How does a binder grip a surface where greasy side chains lie next to charged ones? It has to cover the nonpolar patches without leaving buried charges short of partners. That is the problem at this site on coenzyme PQQ synthesis protein D (PqqD) from Pseudonocardiaceae, and the binder facing it is a nanobody. All structures and binding effects described here are computed, not measured.

The target sequence is: MTLRPRTQVSMTRAEDGMVVLDERTGRYWQLNSTAAYVLERLTAGDTADQIAERIAASAGVDVADVRSDVDVFVGHLRSADLIAG

The starting nanobody is: QVQLQESGGGLVQPGGSLRLSCAASGFSDIIVRGRWYRQAPGEEREFVAFISLDGGTTNYADSVKGRFTISRDNGKNTLYLQMNSLKPEDTAVYFCVARLPFQPLSWGQGTQVTVSS

Predicted starting complex, target first:
Amino acid sequence: MTLRPRTQVSMTRAEDGMVVLDERTGRYWQLNSTAAYVLERLTAGDTADQIAERIAASAGVDVADVRSDVDVFVGHLRSADLIAG
Amino acid sequence: QVQLQESGGGLVQPGGSLRLSCAASGFSDIIVRGRWYRQAPGEEREFVAFISLDGGTTNYADSVKGRFTISRDNGKNTLYLQMNSLKPEDTAVYFCVARLPFQPLSWGQGTQVTVSS
């Protein structure tokens, strides 16, 4: 899926992850390096399956659990009104 | 850096109640699966309670069924343990144990619960 951040949202890389700022409200979120990677790859059009396979191999976590984590993460972004759709 | 921050422990009389909280910091720190474990002096850690992501599945150790309730507030990335009808046997350090997105299981530092008259 191609993830589309809302226009008022800015994303700034930091040493150990990313800060996502909603410029309309001033709220911000700190993402760890793995979550930042997931957000960037989804924005670039990678599939959740591809992302899950790469992370599972690297982190020693079952791929099905990581795949579910991607869905949870995207759902949270949507609930926070950070992405379109 | 993932942190599980436990709170709500303390000293309580037998028959009393406490509510433990475990907060995960940051947006990406959503508690996917939540558990409480406890460790009494001189004993190994034992399972207390489990809750699934959507809260639809919960499990409890037999020793706490009917007295403890695990719950979650995903808007706050927080896991709760409501402990009622407390007994001296419940005295222990209680640990929040959670699986955070994209990570293996993580353990909190623990909070002391003491049930004594």
């Amino acid at each position: 899926m191609t993830l589309r951040p809302r226009t008022q949202v800015s994303m700034t890389r930091a040493e150990d992850g990313m800060v996502v700022l909603d410029e309309r409200t001033g709220r911000y979120w700190q993402l760890n390096s793995t979550a930042a990677y997931v957000l960037e790859r989804l924005t670039a059009g990678d599939t959740a399956d591809q992302i899950a396979e790469r992370i599972a191999a690297s982190a020693g976590v079952d791929v099905a659990d990581v795949r579910s984590d991607v869905d949870v993460f995207v759902g949270h972004l949507r609930s926070a009104d950070l992405i379109a759709g | 850096q993932v942190q599980l921050q436990e709170s709500g422990g303390g000293l309580v009389q037998p028959g009393g109640s406490l509510r433990l909280s475990c907060a995960a910091s940051g947006f990406s720190d959503i508690i996917v699966r939540g558990r409480w474990y406890r460790q009494a002096p001189g004993e190994e850690r034992e399972f207390v309670a489990f809750i699934s992501l959507d809260g639809g599945t919960t499990n409890y150790a037999d020793s706490v069924k009917g007295r403890f309730t695990i719950s979650r507030d995903n808007g706050k990335n927080t896991l709760y343990l409501q402990m009622n009808s407390l007994k001296p046997e419940d005295t222990a350090v209680y640990f929040c144990v959670a699986r955070l997105p994209f990570q293996p299981l993580s353990w909190g530092q623990g909070t002391q619960v003491t049930v004594s008259s």

Residues are numbered sequentially along each chain, not by an antibody scheme. In the nanobody's CDR1 loop, Phe27 rests on the target's Trp29, Leu31, Phe73, His76, Leu77 and Ala80, with Ser28 and Ile30 making contacts nearby. In CDR3, Arg99 forms a salt bridge with target Asp69, while Phe102 lies among the target's Thr34, Ala35, Val38, Ile55, Val66, Asp69, Val70 and Phe73. Every mutation is made in the nanobody, and each variant is built on and compared with the current lead, initially this starting design.

What happens with S28I+F102W? Predicted affinity is lower. Isoleucine lacks the hydroxyl with which Ser28 can hydrogen-bond to the backbone of target Asn32, and tryptophan puts a larger ring into the pocket that holds Phe102. No reliable pose emerges, and either mutation could be responsible.

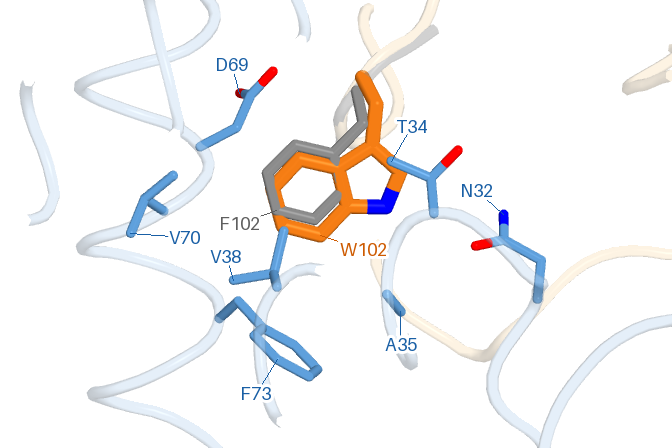
F102W is shown near target Thr34, Val38, Val70 and Phe73, with the old side chain gray, the new one orange and target residues blue. Each close-up shows one of several predicted models, with close polar atoms joined by dashes; only those that persist from model to model count as bonds in the text.

How does S28N+P101H fare? It is predicted to diminish binding sharply. Asparagine changes the reach of the group facing target Asn32, while histidine replaces the rigid CDR3 proline that leans on target Asp69. The model cannot place this variant with confidence, so the new contacts are unknown.

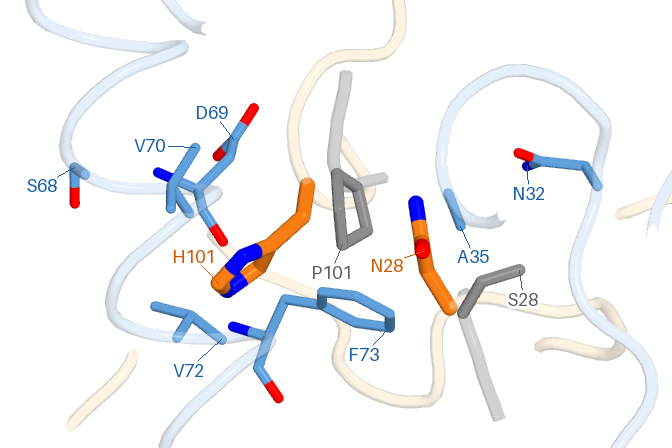
S28N+P101H is laid onto the earlier design's pose, near target Asn32, Asp69, Val72 and Phe73.

What does S28Y+F102L do? The pair is expected to hurt badly. A bulky ring replaces the small serine beside target Asn32, and a smaller, branched side chain replaces the ring in the pocket. Crowding at the first site or underfilling at the second is plausible, but there is no dependable pose to check.

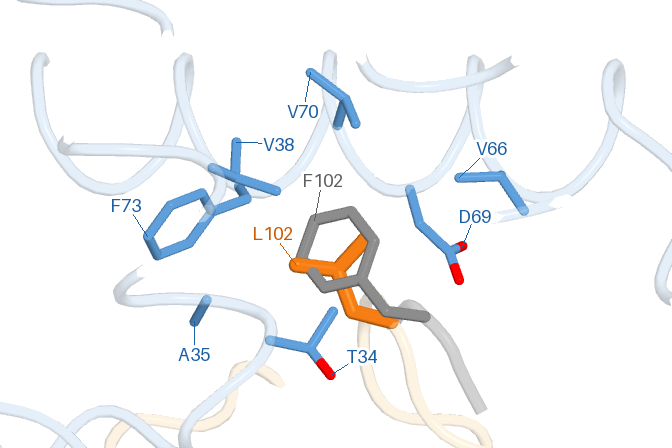
F102L is shown with target Thr34, Val38, Val66, Val70 and Phe73.

And S28T+I30P? This variant is predicted to be strongly deleterious. Threonine keeps a hydroxyl at position 28, while proline constrains the CDR1 backbone where Ile30 lies against target Val72 and His76. The pose becomes uncertain, and the two effects cannot be separated.

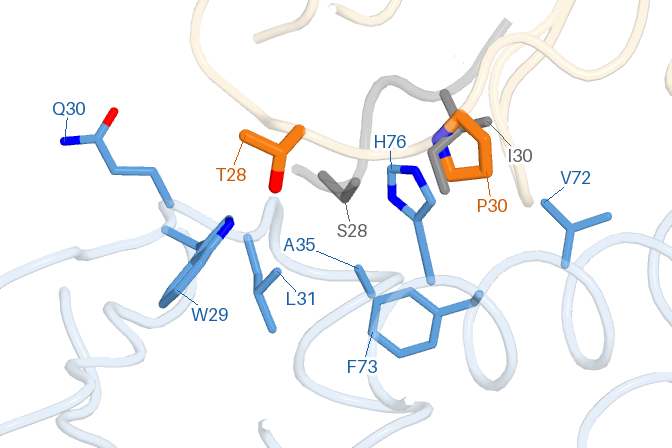
S28T+I30P is laid onto the earlier design's pose, near target Leu31, Ala35, Val72 and His76.

What is the effect of I30Q alone? Predicted affinity is much lower. The nanobody's Ile30 offers a branched hydrocarbon to target Val72 and His76, and glutamine substitutes a flexible, polar amide. No convincing pose results, but the loss suggests that this spot prefers nonpolar packing.

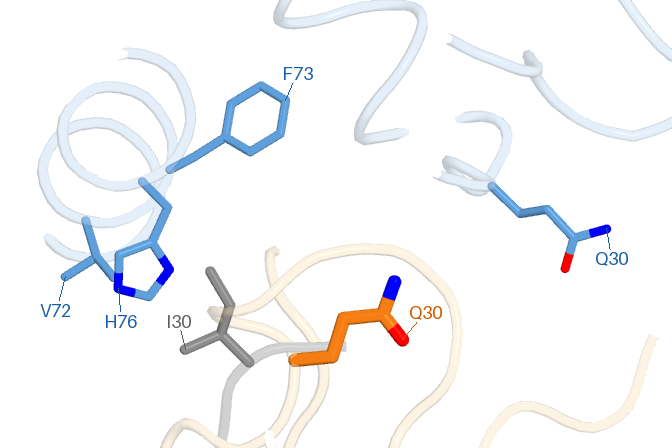
I30Q is shown beside target Val72, Phe73 and His76.

How does the pocket take F102Y? The mutation is expected to hurt. Tyrosine adds only a hydroxyl to the ring, yet the complex is no longer modelled with confidence. A pocket lined by target Val38, Ile55, Val66 and Val70 probably offers that hydroxyl little room and no good partner.

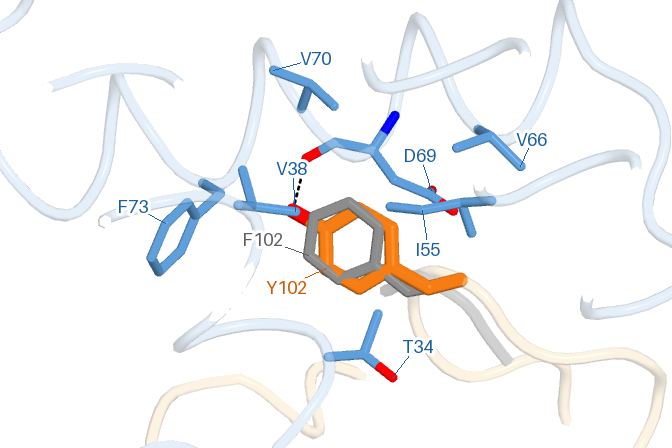
F102Y is shown among target Val38, Ile55, Val66, Val70 and Phe73.

What comes of L53Y, in CDR2? It is predicted to boost binding, and the variant becomes the current lead. The nanobody's Leu53 only grazes target Val72, whereas Tyr53 packs against it. The longer, flatter side chain seems to cover nonpolar surface that leucine hardly reaches, although the nanobody's Phe27 gives up its contact with target Phe73.

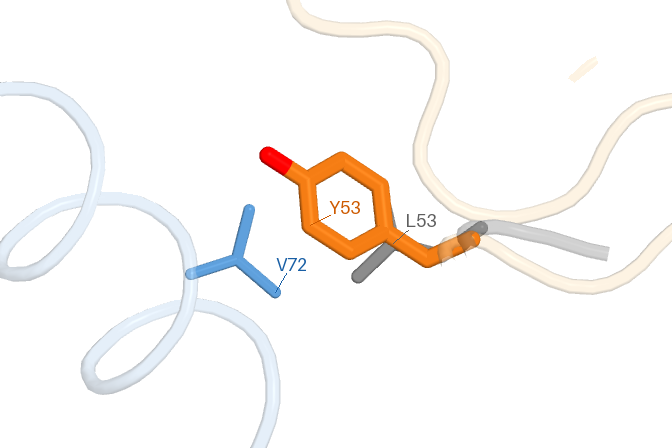
L53Y is shown next to target Val72.

With Tyr53 in place, what does S28T+P104G do? Predicted affinity drops. Thr28 keeps serine's packing on target Leu31 and adds Ala35, but the hydrogen bond to the backbone of target Asn32 disappears. In CDR3, Gly104 loses the proline's contact with target Val61 and may loosen the loop. Either loss could matter.

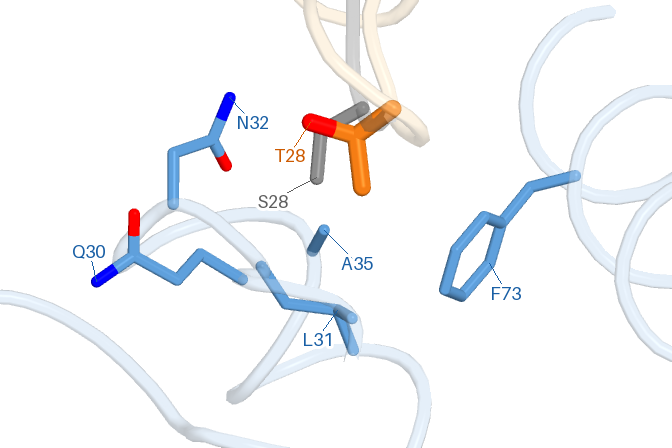
S28T is shown with target Gln30, Leu31, Asn32 and Ala35.

How does F102L fare by itself? It is predicted to be highly deleterious. In the current lead, Phe102 reaches target Val38, Ile55, Val66, Val70 and Phe73, but with leucine the nanobody finds no well-defined pose. Since both residues are hydrophobic, the ring's size and flat shape appear to be what the pocket needs.

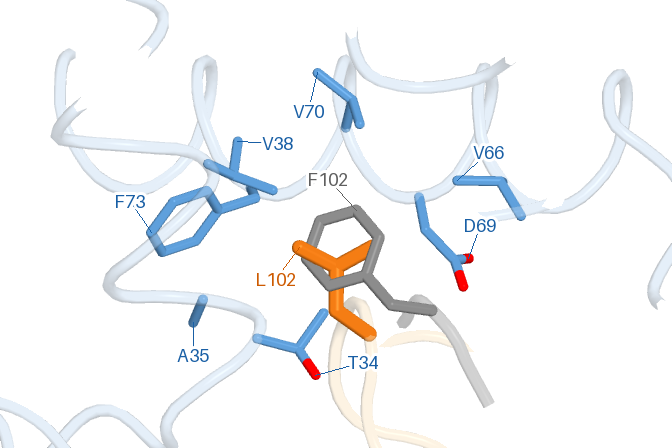
F102L is shown among target Thr34, Ala35, Val38, Val70 and Phe73.

And I30P by itself? It is predicted to diminish binding. Pro30 still touches target Val72 and His76 but loses isoleucine's contact with Phe73. The nanobody's Phe27 also loses its packing on target Leu31 and His76, along with its backbone hydrogen bond to His76. Proline may be reshaping CDR1 and displacing this neighbor.

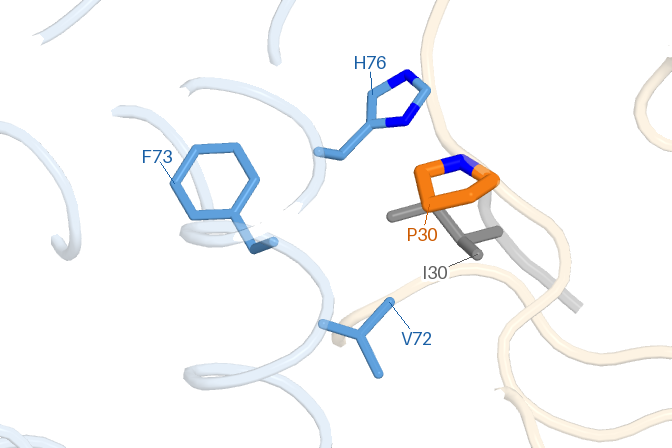
I30P is shown against target Val72, Phe73 and His76.

What happens with P101L? Predicted affinity is higher, so the current lead now carries L53Y+P101L. Pro101 touches only target Asp69, while Leu101 also reaches Val72 and Phe73, and the nanobody's Phe102 slips out of contact with target Ile55. The mutation both adds packing and lifts proline's restraint on the backbone, so the contacts alone do not establish the cause.

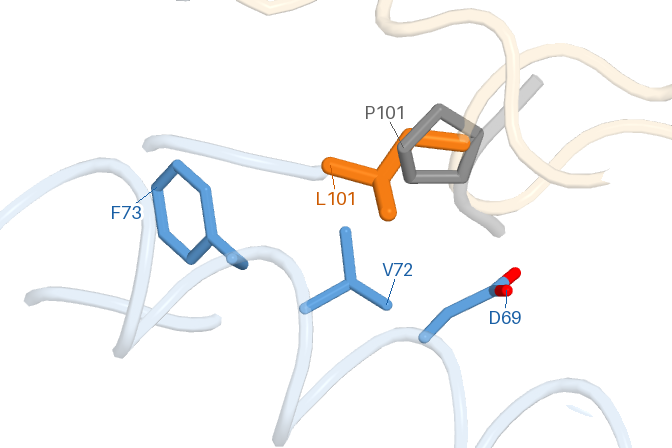
P101L is shown with target Asp69, Val72 and Phe73.

What does F27V do to CDR1? It is expected to hurt. The nanobody's Phe27 spreads over target Trp29, Leu31, His76, Leu77 and Ala80, whereas Val27 merely brushes target Gln30. Valine is probably too short to span this broad patch between strand and helix.

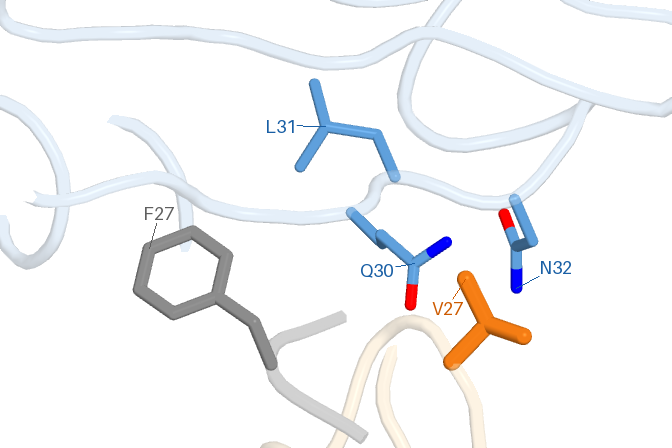
F27V is shown near target Gln30, Leu31 and Asn32, with the old binder laid onto the new pose.

How does CDR3 respond to Q103I+P104D? Predicted binding falls steeply. Gln103 only skims target Asn32 and Val61, and Pro104 rests on Val61. The variant has no trustworthy pose. Placing a charge beside a valine or altering the loop's shape could be costly, but neither mutation is isolated.

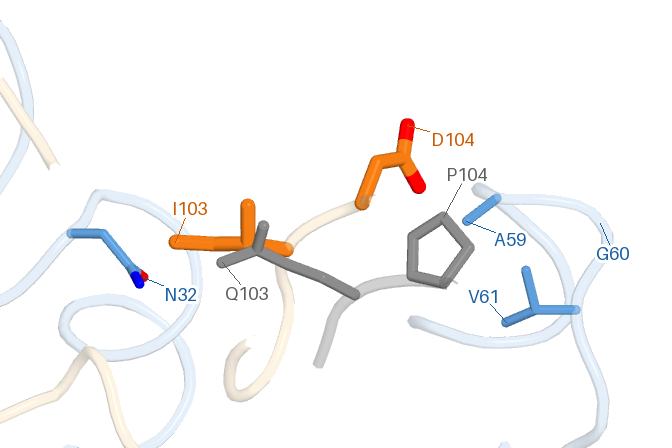
Q103I+P104D is shown near target Asn32, Ala59, Gly60 and Val61.

What comes of S28T+D29N? The pair is predicted to be beneficial and joins the current lead. This time Thr28 retains serine's hydrogen bonds to target Asn32, including the one to its backbone, and extends the packing from target Leu31 to Ala35. The nanobody's Asn29, like the aspartate before it, scarcely meets Asn32, though it removes a negative charge near an acidic target. Threonine has also appeared in variants that fared worse, so the credit stays with the pair.

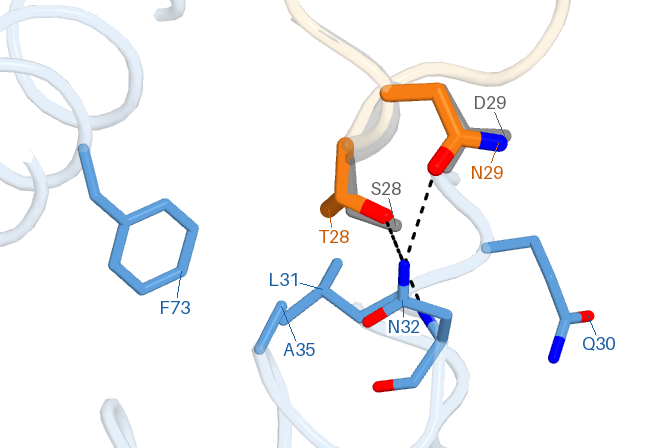
S28T+D29N is shown beside target Leu31, Asn32 and Ala35.

What is the effect of R33E+F102L? It is predicted to weaken binding greatly. The nanobody's Arg33 forms a salt bridge with target Asp65, whereas Glu33 carries the same charge as that aspartate and makes no lasting contact. Leu102 holds on to target Thr34 and Asp69 but loses Ala35, Val38, Val66, Val70 and Phe73, consistent with an underfilled pocket. Phe27 also loses its backbone hydrogen bond to target His76. Because F102L alone is already very damaging in the predictions, the cost of the charge reversal is unknown.

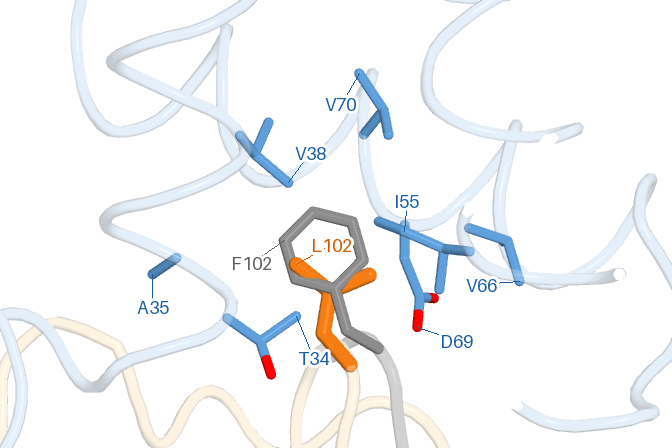
F102L is shown with target Thr34, Val38, Val66, Asp69 and Val70.

How does L101A fare? It is predicted to be roughly neutral, and the current lead keeps leucine. Ala101 touches target Asp69 but gives up Val72 and Phe73, while the nanobody's Ile30 picks up a contact with Phe73. That may compensate, or the earlier gain may owe more to removing proline than to leucine's extra reach.

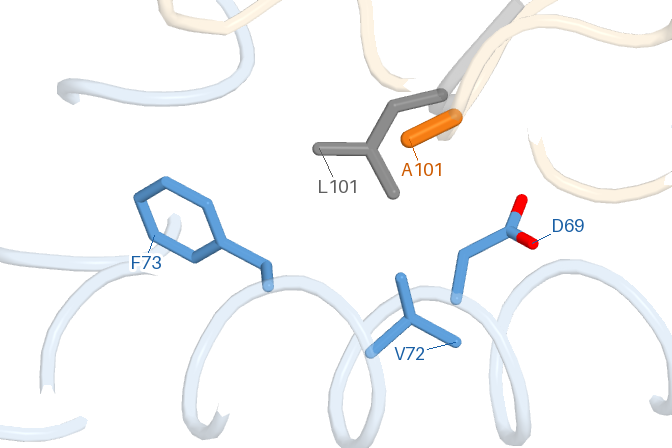
L101A is shown with target Asp69, Val72 and Phe73.

What about Y53W+F102V? Predicted affinity is far lower. Tryptophan enlarges the ring that sits on target Val72, and valine leaves even less side chain in the pocket than leucine does. No clear pose is found. The earlier results make F102V the likelier cause, but Trp53 is not tested alone.

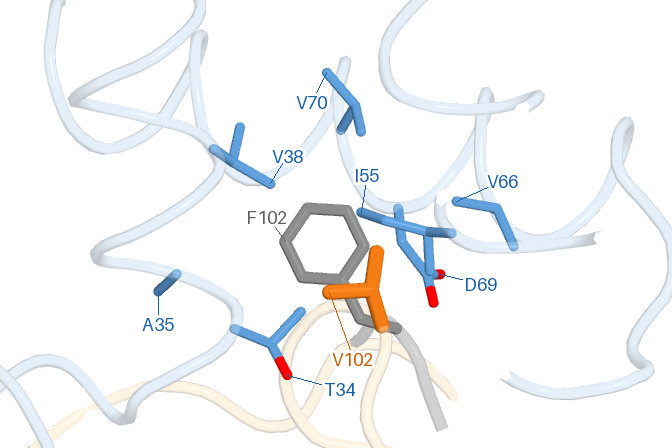
F102V is shown among target Thr34, Val38, Ile55, Val66 and Val70.

What does P104M do? It is expected to hurt severely. In the current lead, Pro104 only lightly touches target Ala59, Gly60 and Val61, and Met104 still grazes Val61. So small a change in contacts does not explain the result. Every variant that replaces this proline fares worse, which suggests that it helps hold CDR3 in shape.

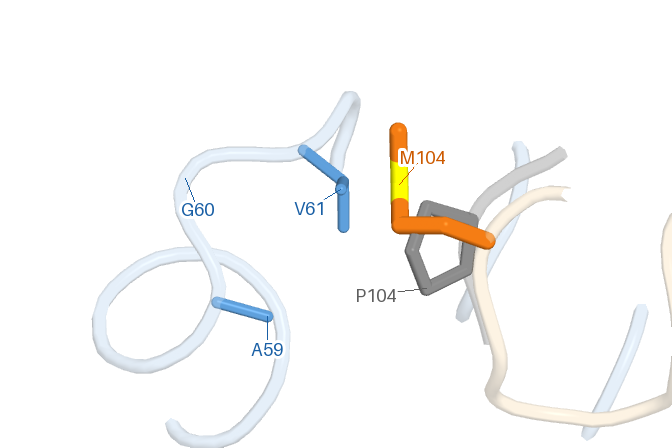
P104M is shown near target Ala59, Gly60 and Val61.

The best design overall carries S28T+D29N+L53Y+P101L. Its predicted binding is much stronger than that of the starting nanobody, although the modelled interface is only moderately confident.

Its sequence is: QVQLQESGGGLVQPGGSLRLSCAASGFTNIIVRGRWYRQAPGEEREFVAFISYDGGTTNYADSVKGRFTISRDNGKNTLYLQMNSLKPEDTAVYFCVARLLFQPLSWGQGTQVTVSS

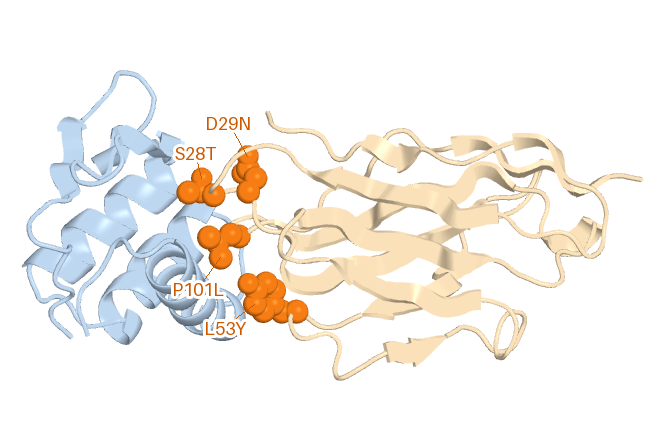
The final complex is shown with the target pale blue, the nanobody pale orange and the side chains that differ from the start as orange spheres.

What, then, does this target want from a binder? The predictions favor two phenylalanine anchors: Phe102 in the pocket formed by target Val38, Val66, Val70 and Phe73, and Phe27 across target Trp29, Leu31, His76 and Leu77. Around target Val72, they favor nonpolar packing from the nanobody's Ile30 and Tyr53. At position 101, leucine ranks above proline, and alanine does about as well as leucine.

At the polar edges, the best model has the nanobody's Thr28, introduced together with Asn29, hydrogen-bonding to target Asn32. Its Arg33 and Arg99 pair with target Asp65 and Asp69, although neither salt bridge is tested in isolation. The predictions argue against shrinking either anchor, adding a hydroxyl to the ring at 102, putting glutamine or proline at 30, or replacing Pro104, which seems to matter more than its light contacts suggest.